# Editing a minibinder against a DUF507 family protein

This site asks a binder to solve two chemical problems at once. Greasy side chains on the target's helices need covering, while an exposed strand edge offers backbone groups that need hydrogen-bond partners, all among charged neighbours. The target is a DUF507 family protein from a Pseudobdellovibrionaceae bacterium, possibly just one domain of it.

Target sequence: MKLTNHHLEVIVNKVLKSWKDQNIIQFKTDEKKVQSRMLEALKVDLQKEIDLEKEVNKMLDDLERSNSGQFQRFKMYPMLKQKLAKEKKVIL

Starting design, an 88-residue minibinder: MSKKKKRIIVLKYLMERSKHSAFIVLDALSDEDISFKNISDDDDEDEEEMNESQFEELMEIFIEEFGENFEEFIDEDFLEYLIEELEQ

This is the structural model for those sequences.
């Protein structure tokens, strides 16, 4: 499962609608600018996961080259991703 | 593992993930973007001070909406890793 930028946009719109409908916030700037700032923050966070995946794949490529025939990439990828995410404090 | 235990694991994950995303969003917004509407119209002109209770209210709504929309995208493979993570 992978969260996309479009999915983030949908969620941001629903959050803003809910905050508005419950009458708990007041916009001090253009609502579209607020939406963009929320979305951009979430995209930056999502990019951290994407960059982590790239790093994991690079590490696996190196390990696969070093390991003559007993390398199980399918099993190692999720384990290494989770380990590296914890080490770098990236939320998956 | 029972279906009940799997559900608890999913709910714990959704809460943690949603809270993380809510903090990211609220940290990105400034007092110049939004303010909390105060229903109590006392002559308190502290319009730029969002207290902890008001912050928690914004968080609760965000967490609810994010969690409901995010749960649909948790697949079986990801669930297996959540289970292994929590059983350590």
């Amino acid at each position: 499962m992978k969260l996309t930028n479009h999915h983030l946009e949908v969620i941001v719109n629903k959050v803003l609608k809910s905050w508005k409908d419950q009458n708990i916030i007041q916009f001090k700037t253009d609502e579209k600018k607020v939406q963009s700032r929320m979305l951009e923050a979430l995209k930056v966070d999502l990019q951290k996961e994407i960059d982590l995946e790239k790093e994991v794949n690079k590490m696996l490529d190196d390990l696969e080259r070093s390991n003559s025939g007993q390398f199980q990439r399918f099993k190692m990828y999720p384990m290494l991703k989770q380990k590296l995410a914890k080490e770098k404090k990236v939320i998956l | 593992m029972s279906k009940k235990k799997k559900r608890i694991i999913v709910l714990k994950y959704l809460m943690e993930r949603s809270k993380h995303s809510a903090f990211i969003v609220l940290d990105a917004l400034s007092d110049e973007d939004i303010s909390f509407k105060n229903i109590s119209d006392d002559d308190d002109e502290d319009e730029e001070e969002m207290n902890e209770s008001q912050f928690e209210e914004l968080m609760e709504i965000f967490i609810e909406e994010f969690g409901e929309n995010f749960e649909e995208f948790i697949d079986e493979d990801f669930l297996e890793y959540l289970i292994e993570e929590l059983e350590q």

All structures and binding effects here are computed, and none has been tested experimentally. Each trial edits the running best, initially the starting design. Edited residues always belong to the binder, and the residues they touch belong to the target.

## Trial 1: V25L, E32I, K37E, F73L

Binder Val25 rests against target Met38 and Leu42, Glu32 grazes Lys28 and Thr29, and Phe73 meets His7. Lys37 hydrogen-bonds to Asn23, pairs backbones with Ile24 and touches Ile25. Within the binder, these changes are predicted to decrease affinity sharply. No reliable bound arrangement emerges, so the responsible edit is unclear.

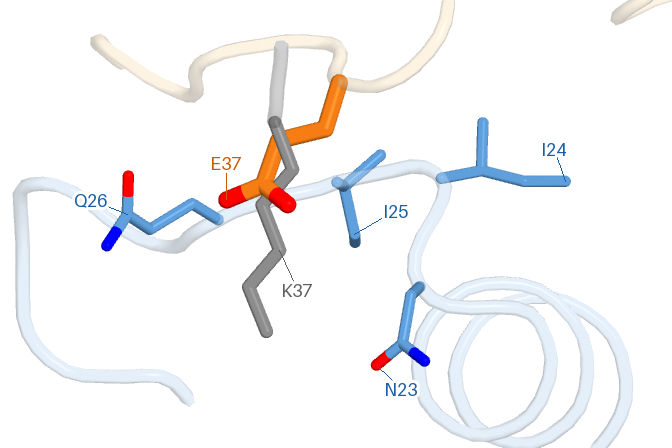
K37E beside target Asn23, Ile24, Ile25 and Gln26, with the old side chain gray, the new one orange and target residues blue. Only one of the repeated predictions is pictured each time, with dashes for its possible hydrogen bonds; a bond that most other predictions lack is treated as absent in the text.

## Trial 2: I34V, L58D, E85I

Binder Ile34 nestles among target Ile25, Phe27 and Val34. Leu58 contacts Trp19 and Ile24, its backbone hydrogen-bonding to Trp19; Glu85 has no regular partner. With these edits introduced, predicted affinity falls steeply. The binder's placement becomes uncertain, plausibly because aspartate brings charge into a greasy patch.

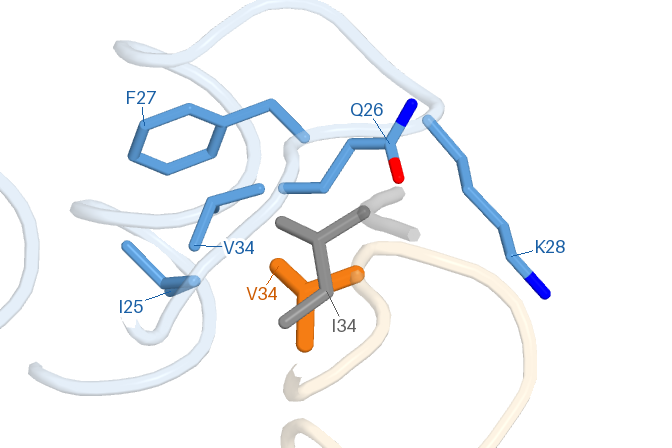
I34V with target Ile25, Phe27 and Val34.

## Trial 3: R17P, I34T, E85H

Binder Arg17 hydrogen-bonds to the target's Ile91 backbone, Ile34 occupies the Phe27 cluster, and Glu85 is free. There is reason to expect that these edits make binding much weaker. The model finds no convincing complex. Proline may disrupt the first helix, and threonine adds polarity among hydrophobic neighbours.

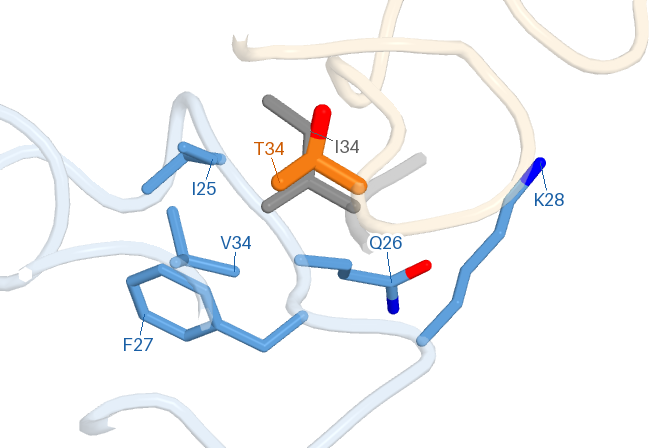
I34T with target Ile25, Phe27 and Val34.

## Trial 4: R17E, I34M, E47Q

Binder Arg17 again starts bonded to target Ile91 and Ile34 against Ile25, Phe27 and Val34, while loop residue Glu47 lacks a partner. So, the variant versus the running best: the variant is predicted to bind far more weakly. Its docking is unresolved. Glutamate cannot donate arginine's hydrogen bond, and flexible methionine may fit less snugly than isoleucine.

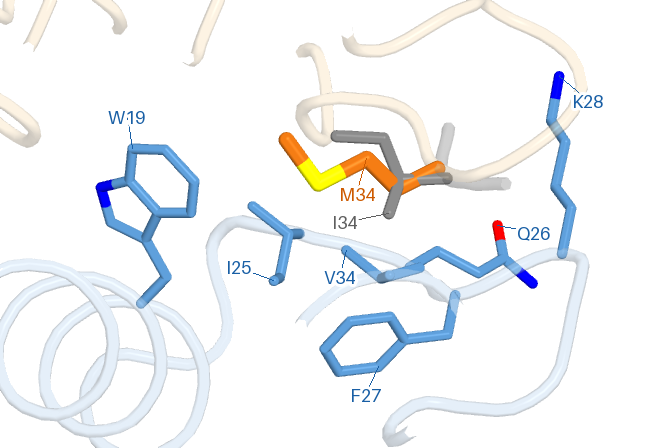
I34M with target Trp19, Ile25, Phe27 and Val34.

## Trial 5: L29R, E48A, I74N

Binder Leu29 leans on target Met38, Glu48 brushes Lys28, and Ile74 has no lasting contact. These edits in the binder: likely a much poorer binder than the running best. No trustworthy placement results. Arginine could be unwelcome beside hydrophobic Met38 and positive Arg37 on the target.

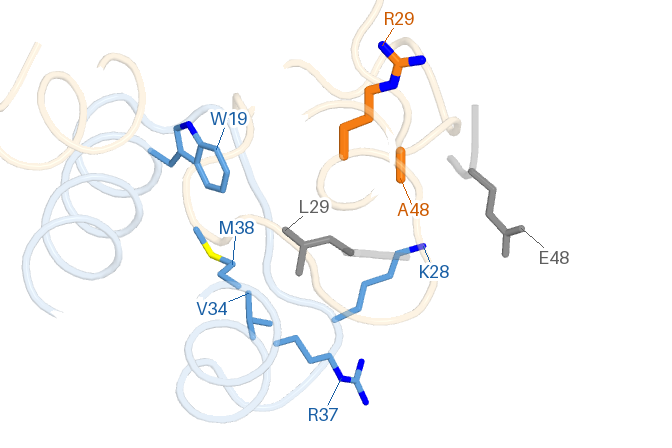
L29R and E48A laid onto the earlier design's pose, with target Lys28, Arg37 and Met38.

## Trial 6: F36Y, E47D, E65D, E85T

Binder Phe36 touches target Ile24, and Glu65 lies along Val15 and Ser18; Glu47 and Glu85 are unengaged. This set is likely a major setback for predicted binding. Despite mostly conservative swaps, the complex is poorly defined. Aspartate's shorter reach and weaker helix preference might contribute.

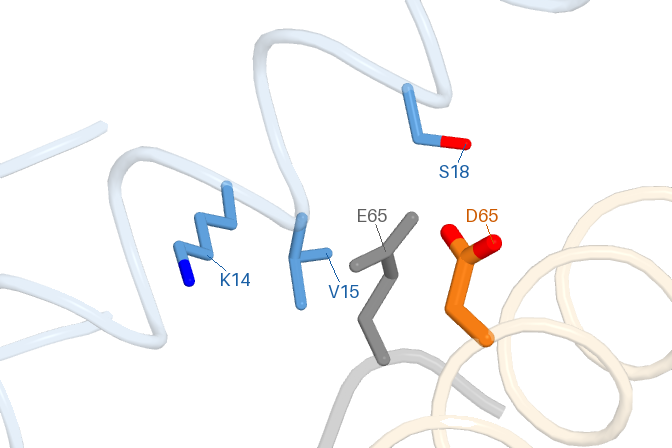
E65D laid onto the earlier design's pose, with target Lys14, Val15 and Ser18.

## Trial 7: I24L, S35Y, I74T

Binder Ile24 contacts target Ala41 and Asp45, Ser35 pairs backbones with Gln26 and touches Lys28, and Ile74 is free. Within the binder, these changes leave predicted affinity about the same. Tyr35 keeps the pairing and adds packing against Gln26, Leu24 loses Ala41, and Thr74 stays unengaged. Gains and losses may cancel, and the running best stands.

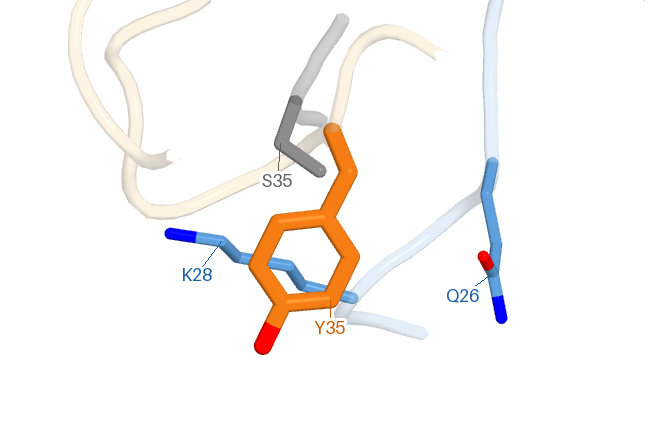
S35Y with target Gln26 and Lys28.

## Trial 8: V25A, E57R, L58I, F66H

Binder Val25 meets target Met38 and Leu42, Glu57 touches Ile24, Leu58 engages Trp19 and Ile24, and Phe66 covers Ile11. With these edits introduced, computed affinity drops heavily.

The binder shifts position. Ala25 keeps its partners, Arg57 disengages, and His66 trades Ile11 for a hydrogen bond to Ser18. Both Ile58 and binder Ile61 lose target Trp19, suggesting that the new polar bond cannot repay the lost hydrophobic cover.

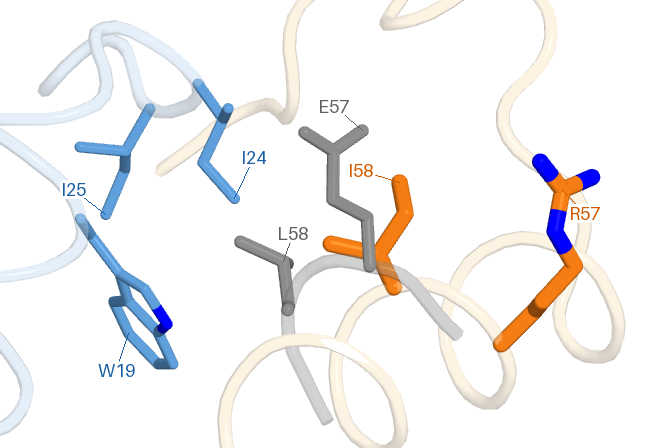
L58I and E57R with target Trp19, Ile24 and Ile25.

## Trial 9: E32P, K37R, Y81W

Binder Glu32 skims target Lys28 and Thr29, Lys37 holds Asn23, Ile24 and Ile25, and Tyr81 grazes Gln82. There is reason to expect far weaker binding from this trio. No dependable complex is predicted. Keeping the charge at binder position 37 is not enough here, though proline could also distort the loop before the strand.

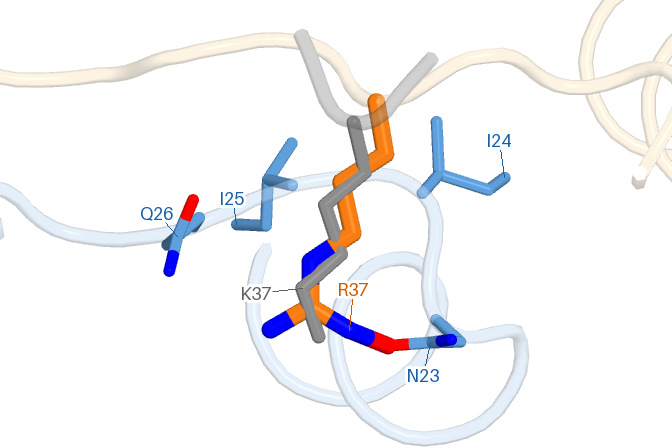
K37R with target Asn23, Ile24, Ile25 and Gln26.

## Trial 10: Y13I, I34W, F36Q, K37L

Binder Tyr13 rests on target Leu92, while Ile34, Phe36 and Lys37 line the stretch from Asn23 to Phe27. So, the variant versus the running best: much weaker predicted binding. The model cannot place it with confidence. Remodelling so much of the strand region may spoil its fit.

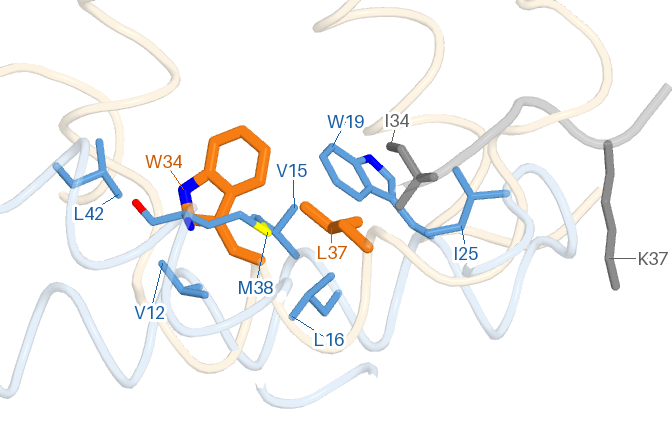
K37L and I34W laid onto the earlier design's pose, with target Trp19, Ile25 and Met38.

## Trial 11: Y13F, I61E, E85R

Binder Tyr13 touches target Leu92, Ile61 sits against Trp19, Gln22 and Ile24, and Glu85 is unpartnered. These edits in the binder: likely far poorer than the running best. The bound arrangement is uncertain, and burying a carboxylate beside the target's tryptophan is a plausible cost.

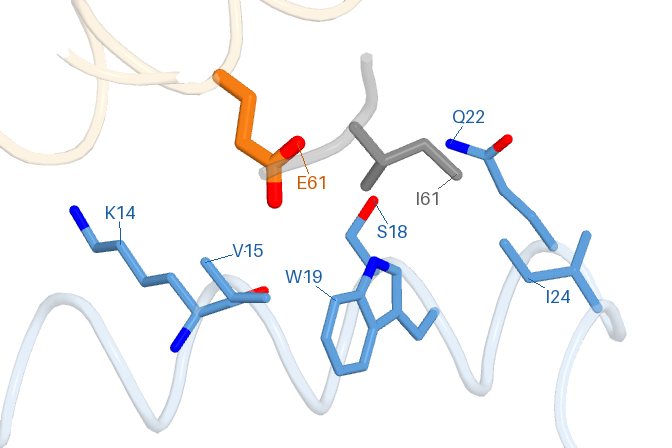
I61E laid onto the earlier design's pose, with target Trp19, Gln22 and Ile24.

## Trial 12: A28D, K37Q, I61V, E85D

Binder Ala28 lightly meets target Arg37 and Ala41, Lys37 bonds to Asn23 and Ile24, Ile61 covers Trp19, and Glu85 is free. The combination is likely a large step backward in modelled binding. No clear docking emerges. Valine may underfill the space beside Trp19, but the other edits are equally possible causes.

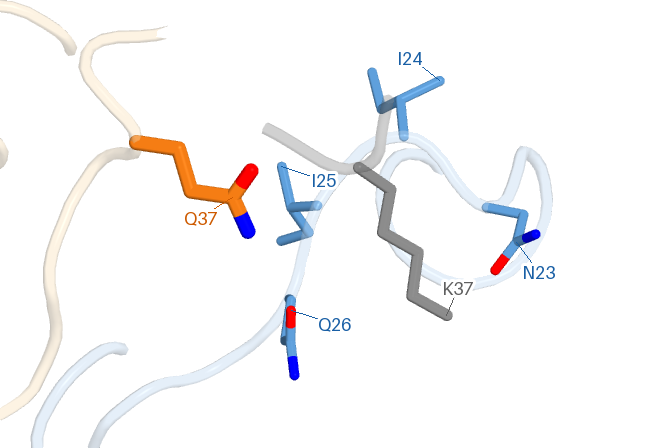
K37Q laid onto the earlier design's pose, with target Asn23, Ile24 and Ile25.

## Trial 13: I61W, F62V, Y81L

Binder Ile61 and Phe62 share target Trp19, with Phe62 also reaching Val15; Tyr81 brushes Gln82. Within the binder, these changes are expected to reduce affinity greatly. The model settles on no reliable complex. Enlarging one side chain while shrinking its neighbour preserves greasiness but probably not shape.

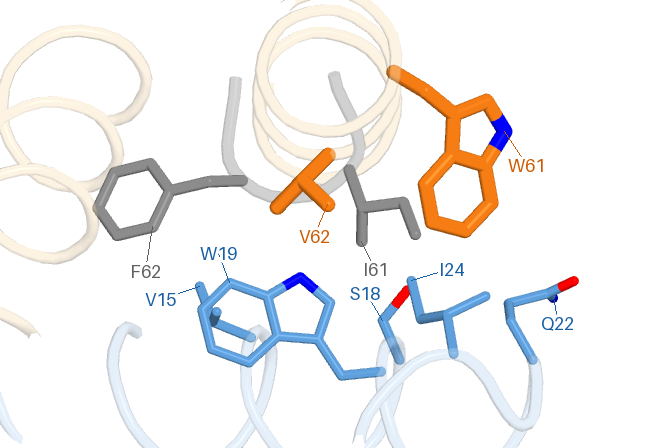
I61W and F62V with target Val15, Trp19 and Ile24.

## Trial 14: D33Y, D46Y, F70V, D75T

Binder Asp33 pairs backbones with target Lys28, touches Thr29 and forms a salt bridge with Arg37. Phe70 contacts Leu3, Asp75 hydrogen-bonds to the Met1 backbone, and Asp46 is free. With these edits introduced, predicted affinity rises, and all are carried forward in a new running best.

Tyr33 gives up the salt bridge but keeps the backbone pairing, spreading across target Thr29, Lys33, Val34 and Arg37. Val70 reaches Met1 as well as Leu3, while Tyr46 and Thr75 lack stable contacts. Binder Leu29 also gains target Trp19 and Arg37. A ring lying along the carbon stems of basic residues may outweigh an exposed ion pair, although no edit is isolated.

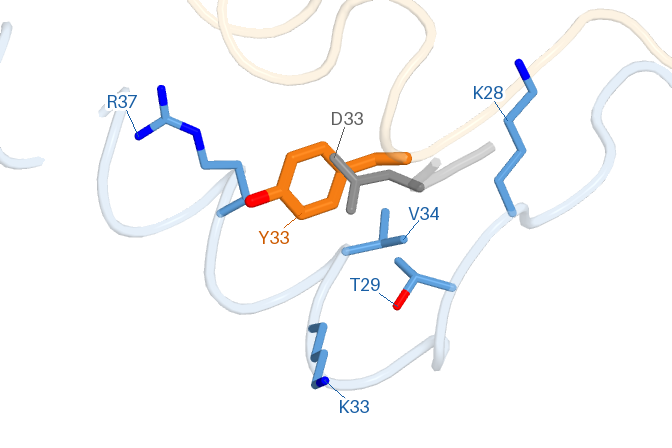
D33Y with target Lys28, Thr29, Lys33, Val34 and Arg37.

## Trial 15: E57G, N69Y, E85L

Binder Glu57 touches target Ile24, Asn69 contacts Ile11 and hydrogen-bonds to Lys14, and Glu85 now grazes Pro78 and Gln82. There is reason to expect that these edits make binding stronger, and the variant becomes the running best.

Tyr69 drops the hydrogen bond but spans target His7, Val10, Ile11 and Lys14. Gly57 loses its contact, and Leu85 only brushes Gln82. Elsewhere, binder Arg17 and Gln88 gain hydrogen bonds to the target's Met1 backbone and Lys86, respectively. Broader coverage of the target helix is a plausible explanation, though the credit belongs to the set.

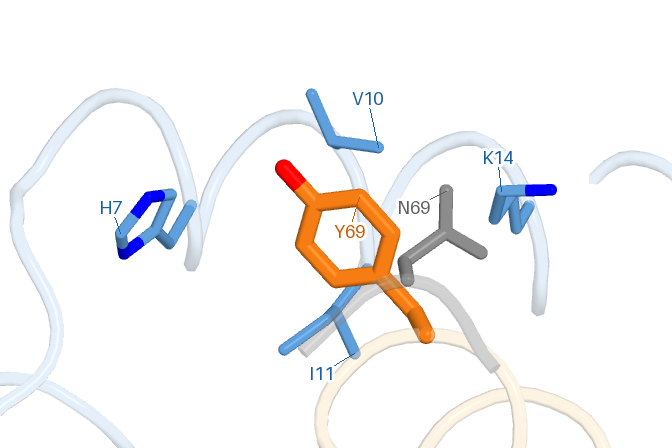
N69Y with target His7, Val10, Ile11 and Lys14.

## Trial 16: L58Y, F62W, Q88F

Binder Leu58 contacts target Trp19, Ile24 and Ile25, Phe62 meets Val15 and Trp19, and Gln88 bonds to Lys86. So, the variant versus the running best: it is predicted to bind much more weakly.

Tyr58 hydrogen-bonds to the Ile24 backbone but loses Ile25 and the backbone bond to Trp19. Trp62 leaves Trp19 and reaches Ile11 and Leu42, while Phe88 swaps Lys86 for Met79. Larger rings seem to rearrange a patch that already fitted.

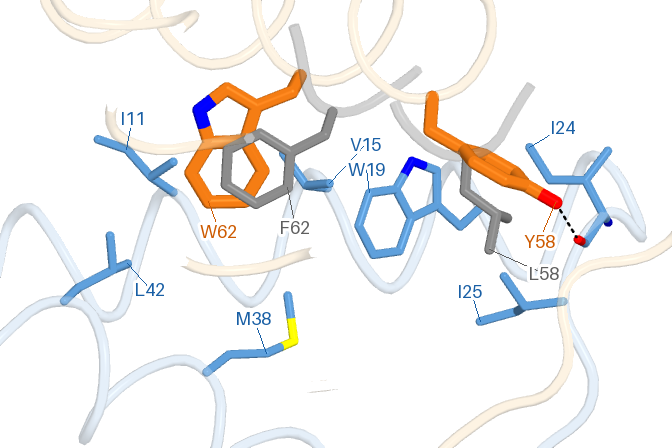
F62W and L58Y with target Ile11, Val15, Trp19, Ile24 and Leu42.

## Trial 17: E32I, I61M, E65S, Q88Y

Binder Glu32 skims target Lys28, Ile61 meets Trp19, Gln22 and Ile24, Glu65 lies along Lys14, Val15 and Ser18, and Gln88 holds Lys86. These edits in the binder: likely a far poorer binder than the running best.

Ile32 stays peripheral, Met61 keeps Trp19 but trades Gln22 and Ile24 for Ser18, Ser65 scarcely reaches Lys14, and Tyr88 disengages. Binder Phe62 also loses target Trp19. Thinner packing along this helix probably contributes.

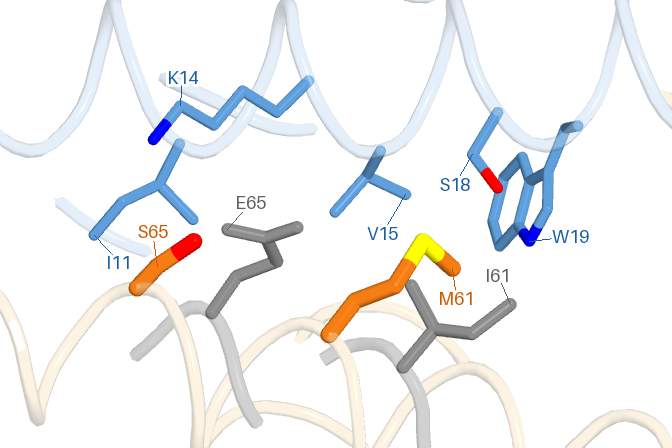
I61M and E65S, with the old binder laid onto the new pose, beside target Lys14, Val15, Ser18 and Trp19.

## Trial 18: V25W, S35Q, Y81L

Binder Val25 sits against target Met38 and Leu42, Ser35 pairs backbones with Gln26, and Tyr81 now rests on Gln82 and Leu92. This set is likely a severe setback for predicted binding. No credible placement results; tryptophan may be too bulky for valine's space.

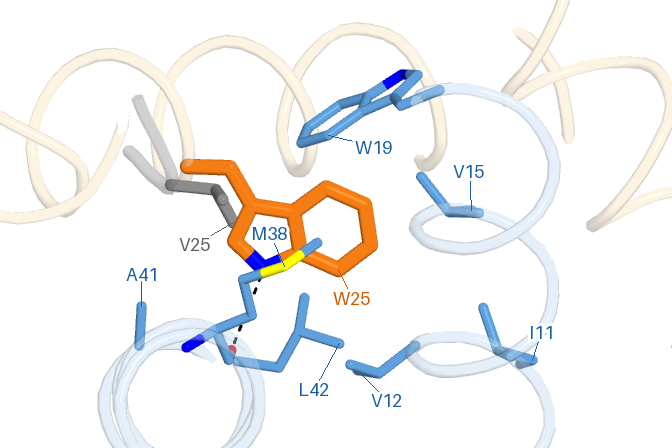
V25W with target Trp19, Met38, Ala41 and Leu42.

## The final design and what this target wants

The overall best is the trial 15 design, carrying D33Y, D46Y, E57G, N69Y, F70V, D75T and E85L. It is predicted to bind far better than the start, with a confidently modelled interface.

Final sequence: MSKKKKRIIVLKYLMERSKHSAFIVLDALSDEYISFKNISDDDDEYEEEMNESQFEGLMEIFIEEFGEYVEEFITEDFLEYLIELLEQ

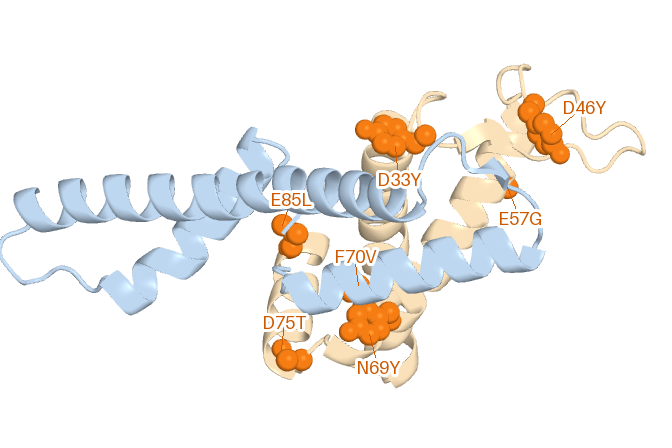
The final complex, target pale blue and binder pale orange, with side chains that differ from the start as orange spheres.

The predictions favor closely fitted hydrophobic side chains at the centre: binder Leu26, Leu29, Leu58, Ile61 and Phe62 around target Trp19, Val25 against Met38 and Leu42, and Ile34 against Ile25, Phe27 and Val34. They also favor backbone pairing from binder Tyr33, Ser35 and Lys37 to target Lys28, Gln26 and Ile24. Every variant changing binder positions 25, 34, 37, 58, 61 or 62 fares much worse, though always with other edits present.

Toward the rim, the favored design places tyrosines at binder positions 33 and 69, across the target's helices. It retains polar anchors from binder Arg17 to the target's Met1 backbone, His20 to Asp45 and Gln88 to Lys86, along with Glu65's long side chain beside Val15.

The predictions argue against putting charge into the central patch, resizing its side chains, or adding proline to the first helix or just before the strand. They favor preserving the fitted core and extending aromatic coverage at its edges.